# Fitting a minibinder to HipA

How does a small helical protein grip a surface that is part strand, part helix and part loop? This site on the bacterial serine/threonine-protein kinase HipA posed that problem. It mixed greasy side chains, which favor burial, with polar groups that need new hydrogen-bond partners once water is pushed aside.

The target sequence: MRKATVFLNLEAVGKLSEMPDGFIFQYDDNYIARPNARALSLTMPISQQEFRSSSLFPFFYGLLSEGYNRAVQCRLLKIDENDDFGLLLAIAHTDTVGAVRVIEQTKNLTFEV

The starting binder, 90 residues long: SLSYEELVQEALKFITQMTKAVRKADNGEISEAEKNRRYSQAAKNFKRRAKQSPHLRGRHDDLDRFGKENKDQSLDEFLAELFKFLRSLQ

Predicted starting complex, target first:
């Protein structure tokens, strides 16, 4: 099952997880403990830490291309057009509207910086 | 010289390059060795550009130490720590 960390304005806010029957989003404990923490969306208030849905949450779905552009992207990226989560991971690791980034959780990797 | 905003954009370019390399390796489009080569090159490029920033003046060793201390994390964990480091430069 795929999982990603969601960033808002260069700050990790929570985790988005793929499940056999839908999706879970959970704000990170250390994020919601902050006095000025912002919710991702009015439909995902930080007063509730965990959200479940049978489909990709509207907030994240709204980051995706639609129609012809989506079809072209999926073909070029070799992503199933029905794979909303896969498309999200492929496009939202870069700049999106609203300064949101979605970075897939990988196996631990060695970097030199 | 780089403004703080330009420094952040360089960091985002670095992360984008790493994310693309991971996806291509996972898809079998490149080998694990080629993925690691792209990581190393992206890191070298970012470090070279970042060290041109006045925001890292007197902090070049800190950037090198950051890389060593965070090299064994997942990509998303590395990004979270990188953003913390960058915020500390303001």
């Amino acid at each position: 099952m795929r999982k990603a960390t969601v960033f808002l304005n260069l700050e990790a806010v929570g985790k988005l997880s793929e499940m056999p029957d839908g999706f879970i989003f959970q704000y990170d404990d250390n994020y919601i403990a902050r006095p000025n923490a912002r919710a991702l969306s009015l439909t995902m208030p930080i007063s509730q830490q965990e959200f479940r849905s049978s489909s990709l949450f509207p907030f994240f779905y709204g980051l995706l291309s639609e129609g012809y552009n989506r079809a072209v992207q999926c073909r070029l990226l070799k992503i199933d057009e029905n794979d909303d989560f896969g498309l999200l991971l492929a496009i939202a690791h870069t700049d999106t509207v609203g300064a949101v980034r979605v970075i897939e959780q990988t196996k631990n990797l060695t970097f030199e910086v | 010289s780089l403004s703080y905003e330009e420094l952040v954009q360089e960091a985002l370019k670095f992360i984008t390059q790493m994310t693309k390399a991971v996806r291509k390796a996972d898809n079998g489009e490149i080998s694990e060795a080629e993925k690691n080569r792209r990581y190393s090159q992206a890191a070298k490029n970012f470090k070279r550009r970042a060290k041109q920033s006045p925001h890292l003046r007197g902090r070049h060793d800190d950037l090198d130490r950051f890389g060593k201390e965070n090299k064994d994390q997942s990509l998303d964990e590395f990004l979270a720590e990188l953003f913390k480091f960058l915020r500390s430069l303001q």

Every structure and binding outcome here was predicted by computation, not measured. Each candidate carried one mutation and was compared with the parent sequence, the best design up to that point.

## Ser74→Gly

Consider Ser74→Gly, which tended to leave predicted binding alone. In the binder's loop before helix 4, serine had rested against the target's Thr106 and made a backbone hydrogen bond to its Asn108. Glycine only grazed that stretch, but a new hydrogen bond from binder Arg23 to the backbone of target Leu77 may have compensated. The parent sequence kept serine.

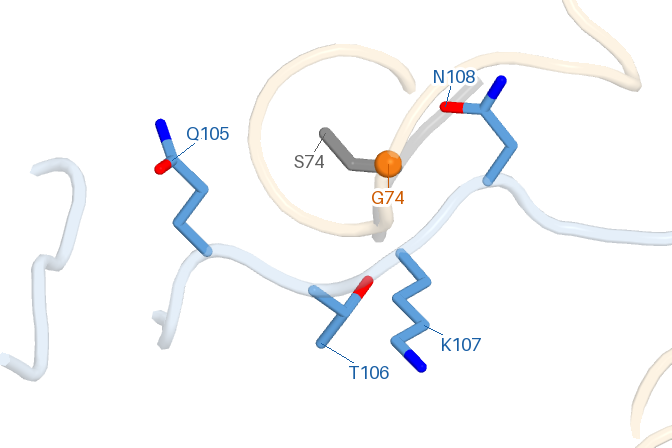
Ser74→Gly beside target Gln105 through Asn108, with the old side chain in gray, the new residue in orange and the target's residues in blue. In every panel, a dashed line is a polar contact in that particular model; only those that persist from model to model count as bonds in the text.

## Gly67→Leu

When Gly67→Leu was applied to the binder, predicted binding went up sharply. Glycine in helix 3 had hardly reached the target's Phe111, whereas leucine settled against its Val113. Leucine offers nonpolar surface and favors a helix more than glycine does, and either property could have helped. Elsewhere, binder Arg23 gained a hydrogen bond to the backbone of target Leu77, and several packing contacts shifted. This candidate became the parent sequence.

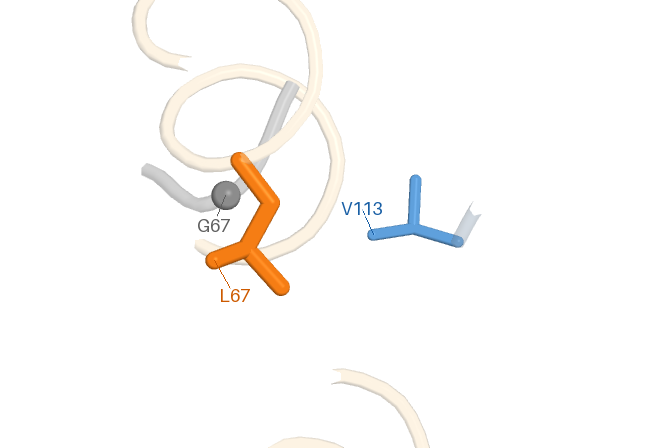
Gly67→Leu with target Val113.

## Leu79→Lys

My read on Leu79→Lys: probably a large loss in predicted affinity. Leucine in helix 4 had nestled against the target's Phe7 and Ile103. With lysine, the binder could not be placed reliably, so there were no new contacts to interpret. Burying a charge against those hydrophobic strand residues was the likely cost, and leucine stayed.

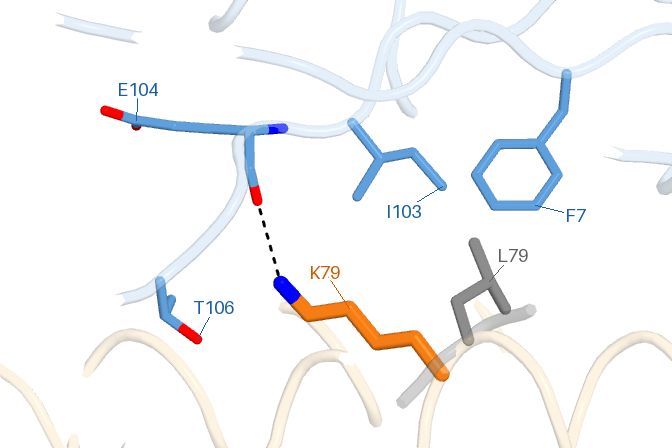
Leu79→Lys with target Phe7, Ile103, Glu104 and Thr106.

## Asp76→His

Consider Asp76→His, which worsened modelled binding severely. From helix 4, aspartate had hydrogen-bonded to the target's Thr5 and fitted against its Ile103, Glu104 and Gln105. Histidine yielded no trustworthy binding arrangement, perhaps because a bulky ring could not stand in for a compact carboxylate. The mutation was dropped.

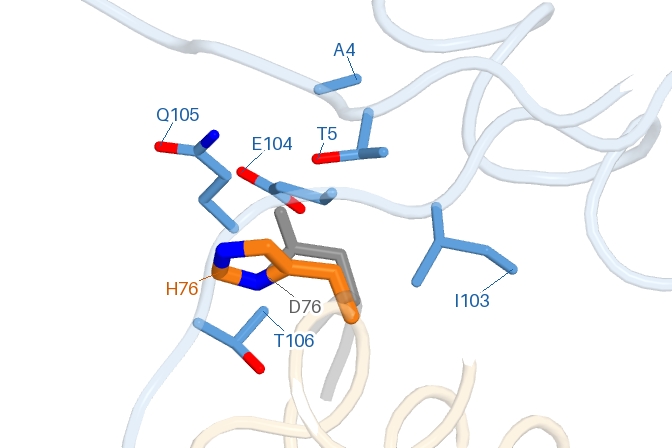
Asp76→His with target Thr5 and Ile103 through Thr106.

## Lys68→Leu

With Lys68→Leu applied, computed binding stayed flat. Lysine in helix 3 had only brushed the target's Val113, and leucine made fuller contact. Binder Leu67 already lay against that valine, so a second leucine may have had little left to bury. The parent sequence was unchanged.

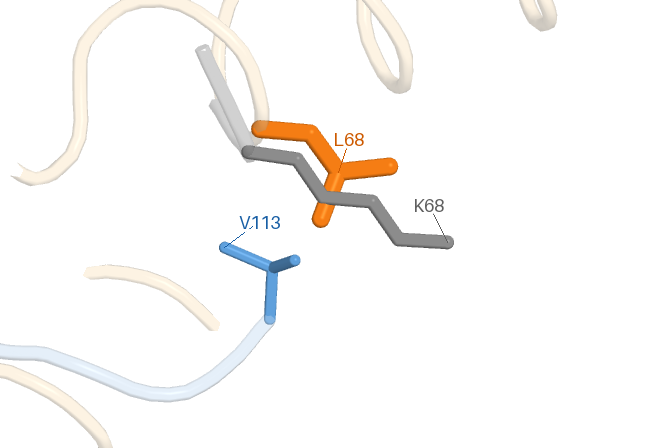
Lys68→Leu with target Val113.

## Gln73→Met

My read on Gln73→Met: probably no real difference in predicted affinity. This binder loop residue held the target's Leu109 through a hydrogen bond between the two backbones, which methionine preserved. Binder Met18 also picked up contact with target Phe111, without evident benefit. Glutamine was retained.

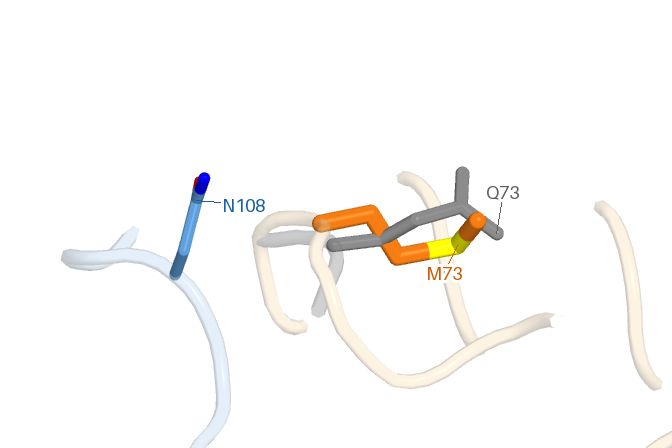
Gln73→Met with target Asn108.

## Gln73→Lys

Consider Gln73→Lys, which left expected binding about where it was. The backbone bond to target Leu109 survived again, suggesting that the main chain mattered more here than the side chain. The target's Lys107 gained a salt bridge with binder Glu32 but also came near the like charge of binder Lys35, effects that may have cancelled. The mutation was not kept.

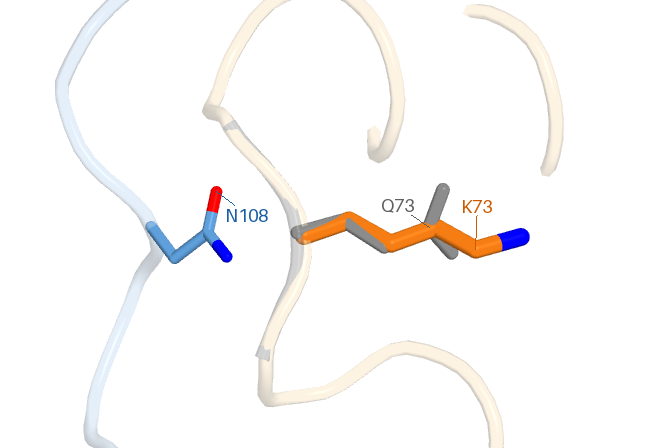
Gln73→Lys with target Asn108.

## Ser40→Ile

When Ser40→Ile was applied, predicted binding went down. Serine in helix 2 had touched the target's Glu112 and hydrogen-bonded to its backbone. Isoleucine, which has no hydroxyl, leaned on target Phe111 instead, and binder Asn36 lost contact with target Thr110. The new greasy contact apparently did not repay those losses, so serine stayed.

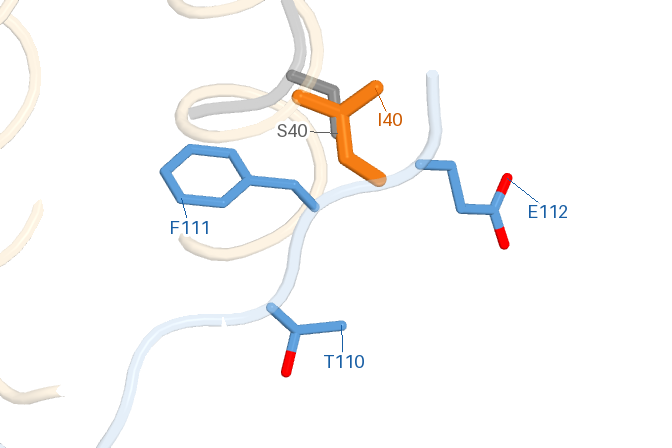
Ser40→Ile with target Thr110, Phe111 and Glu112.

## Thr19→Val

My read on Thr19→Val: probably a gain in computed affinity. Both residues sat against the target's His93 from helix 1. Valine has nearly threonine's shape, with a methyl in place of the hydroxyl, so it may have filled the same space at a lower cost of shedding water. Binder Met18 also gained contact with target Phe111. Val19 joined Leu67 in the parent sequence.

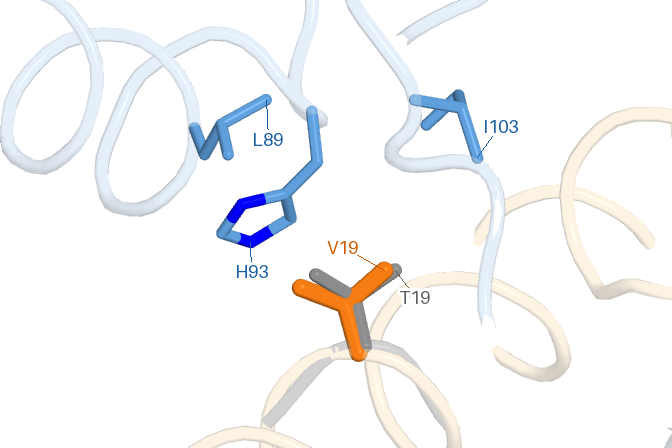
Thr19→Val with target Leu89, His93 and Ile103.

## Leu79→Val

Consider Leu79→Val, which improved predicted binding. Valine kept leucine's contacts with the target's Phe7 and Ile103. Nearby, binder Asp76 gained a backbone-to-backbone hydrogen bond with target Glu104, and binder Arg87 reached target Glu11, although binder Met18 lost touch with target Leu109 and Phe111.

Unlike lysine, valine kept this patch nonpolar, and its shorter side chain may have let helix 4 sit more snugly against the target's strands. It was carried forward.

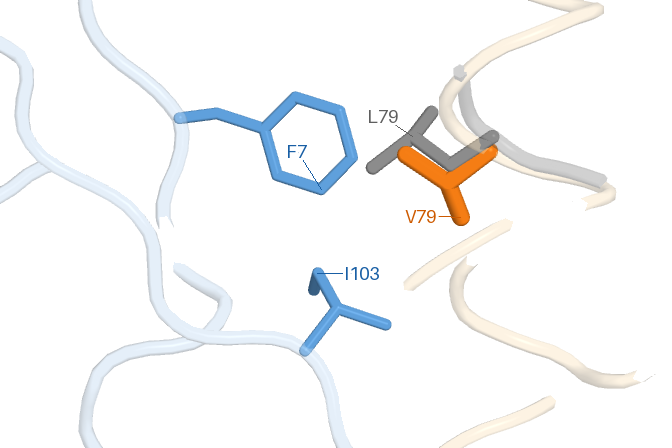
Leu79→Val with target Phe7 and Ile103.

## Lys47→Arg

With Lys47→Arg in place, modelled binding held level. Lysine in helix 2 had skimmed the target's Val113, and arginine lay more fully against it while keeping the positive charge. Binder Lys44 also reached that valine, and binder Arg87 formed a salt bridge with target Glu11. These added contacts did not explain the flat result. Lysine stayed.

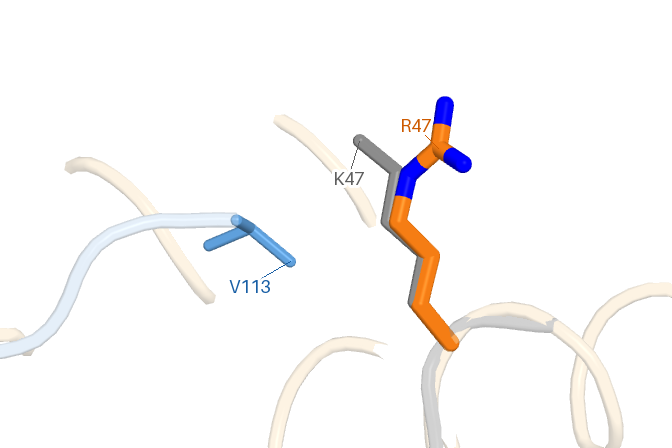
Lys47→Arg with target Val113.

## Phe83→Asn

My read on Phe83→Asn: probably a steep loss in predicted affinity. The aromatic ring in helix 4 had covered the target's Phe7 and Leu10. Asparagine still touched Leu10 and hydrogen-bonded to neighboring Glu11, but it let go of Phe7. Farther away, the salt bridge from binder Glu29 to target Lys78 disappeared amid other shifts. A small amide was likely a poor substitute for a broad hydrophobic face, and phenylalanine was retained.

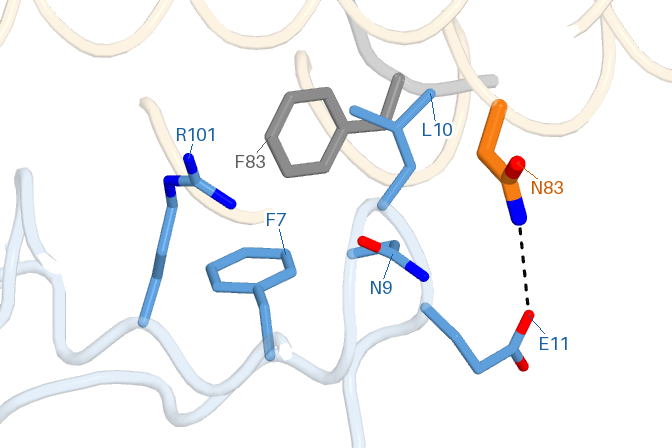
Phe83→Asn with target Phe7, Asn9, Leu10, Glu11 and Arg101.

## Ala80→Trp

Consider Ala80→Trp, which made little difference to computed binding. Alanine in helix 4 had touched the target's Phe7, and tryptophan spread farther, onto its Thr5, Ala12 and Asp28. Salt bridges also appeared from binder Asp76 and Arg87 to target Lys15 and Glu11, respectively. Why the wider footprint brought no gain was unclear from the contacts. The parent sequence kept alanine.

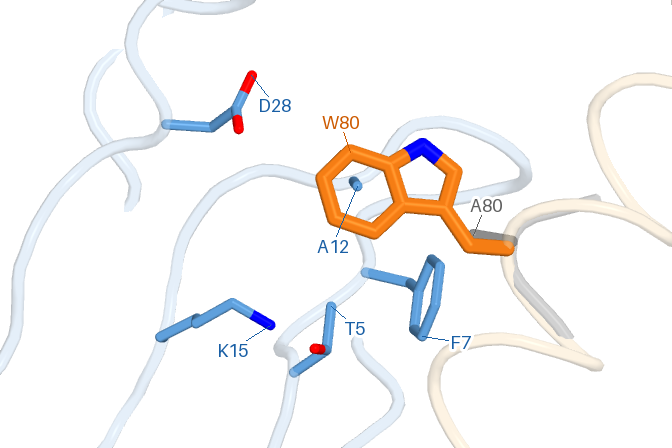
Ala80→Trp with target Thr5, Phe7, Ala12, Lys15 and Asp28.

## Ala80→Lys

When Ala80→Lys was applied, predicted binding stayed flat. Lysine kept the contact with the target's Phe7 and extended to its Ala12. Tolerance of alanine, tryptophan and lysine suggested that binder position 80 lay at the rim of the interface, where a charge could reach water more easily than at position 79. Alanine again remained.

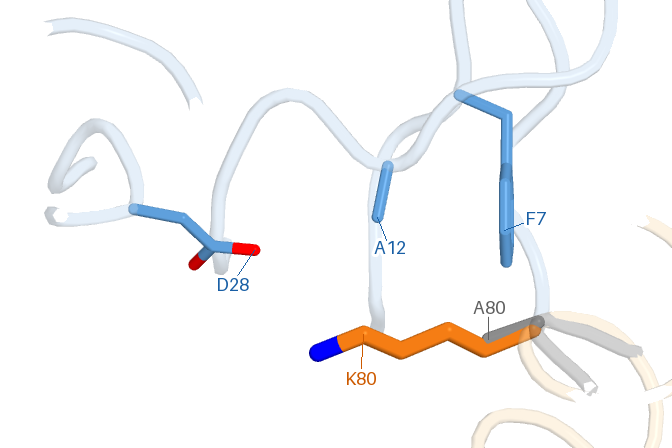
Ala80→Lys with target Phe7, Ala12 and Asp28.

## Asp76→Gln

My read on Asp76→Gln: probably a major loss in modelled affinity. Glutamine still lay against the target's Thr5, Ile103 and Gln105, and it found a hydrogen bond to the backbone of target Thr106. However, aspartate's hydrogen bond to Thr5 and its backbone pairing with target Glu104 were both gone. Together with the histidine result, this suggested that the position depended on aspartate's short reach, its negative charge, or both. Aspartate stayed.

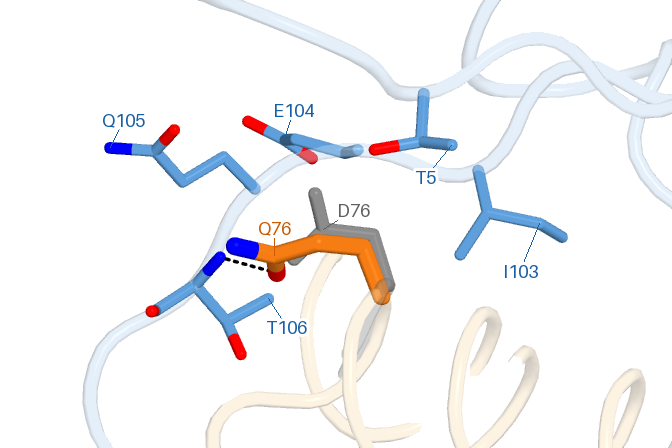
Asp76→Gln with target Thr5 and Ile103 through Thr106.

## Asn36→Lys

Consider Asn36→Lys, which tended to leave predicted binding unchanged. Both side chains rested on the target's Thr110 from helix 2, and the added charge found no new partner across the interface. The mutation was not carried forward.

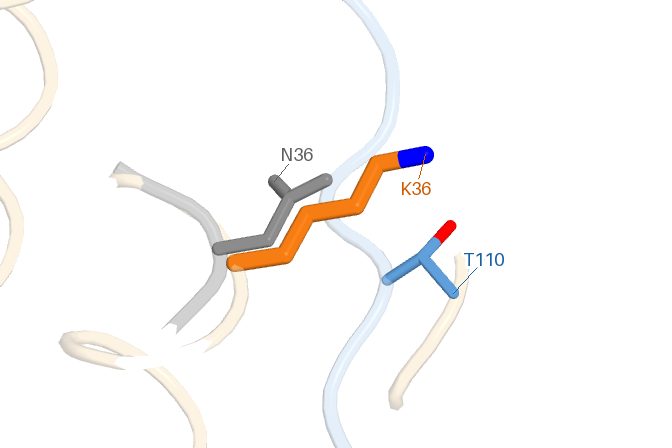
Asn36→Lys with target Thr110.

## What this target asked of a binder

The best design combined Thr19→Val, Gly67→Leu and Leu79→Val. It was predicted to bind far better than the starting binder, with a confidently modelled interface.

Its sequence: SLSYEELVQEALKFITQMVKAVRKADNGEISEAEKNRRYSQAAKNFKRRAKQSPHLRGRHDDLDRFLKENKDQSLDEFVAELFKFLRSLQ

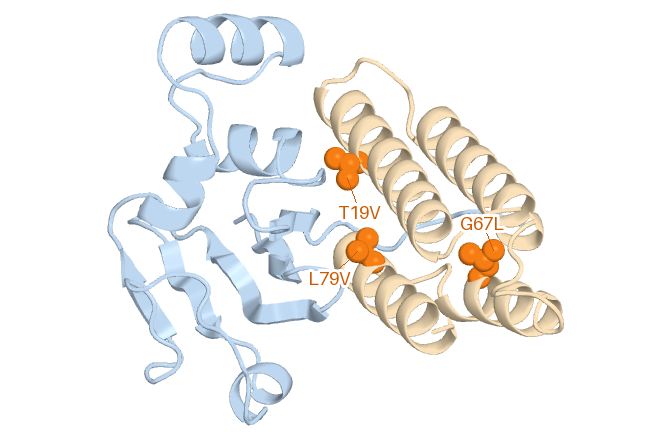
The whole final complex, with HipA in pale blue, the binder in pale orange and the side chains that differ from the start as orange spheres.

The predictions favored a close fit between binder helix 4 and the target's strands. That meant aspartate at 76 to hydrogen-bond with target Thr5, a compact hydrophobic residue such as valine at 79 against target Phe7 and Ile103, and phenylalanine at 83 across target Phe7 and Leu10.

Around that core, they favored valine over threonine at binder position 19 beside target His93, leucine over glycine at 67 against target Val113, and serine at 40 to bond with the backbone of target Glu112. Binder positions 36, 47, 68, 73, 74 and 80 tolerated the substitutions tried without gaining from them.

The changes to avoid, by these predictions, were a positive charge at 79, a small polar residue at 83, histidine or glutamine at 76, and a branched hydrophobic residue at 40. Extra contact alone often brought nothing, and the models favored nonpolar side chains that fitted their places while leaving the key hydrogen bonds intact.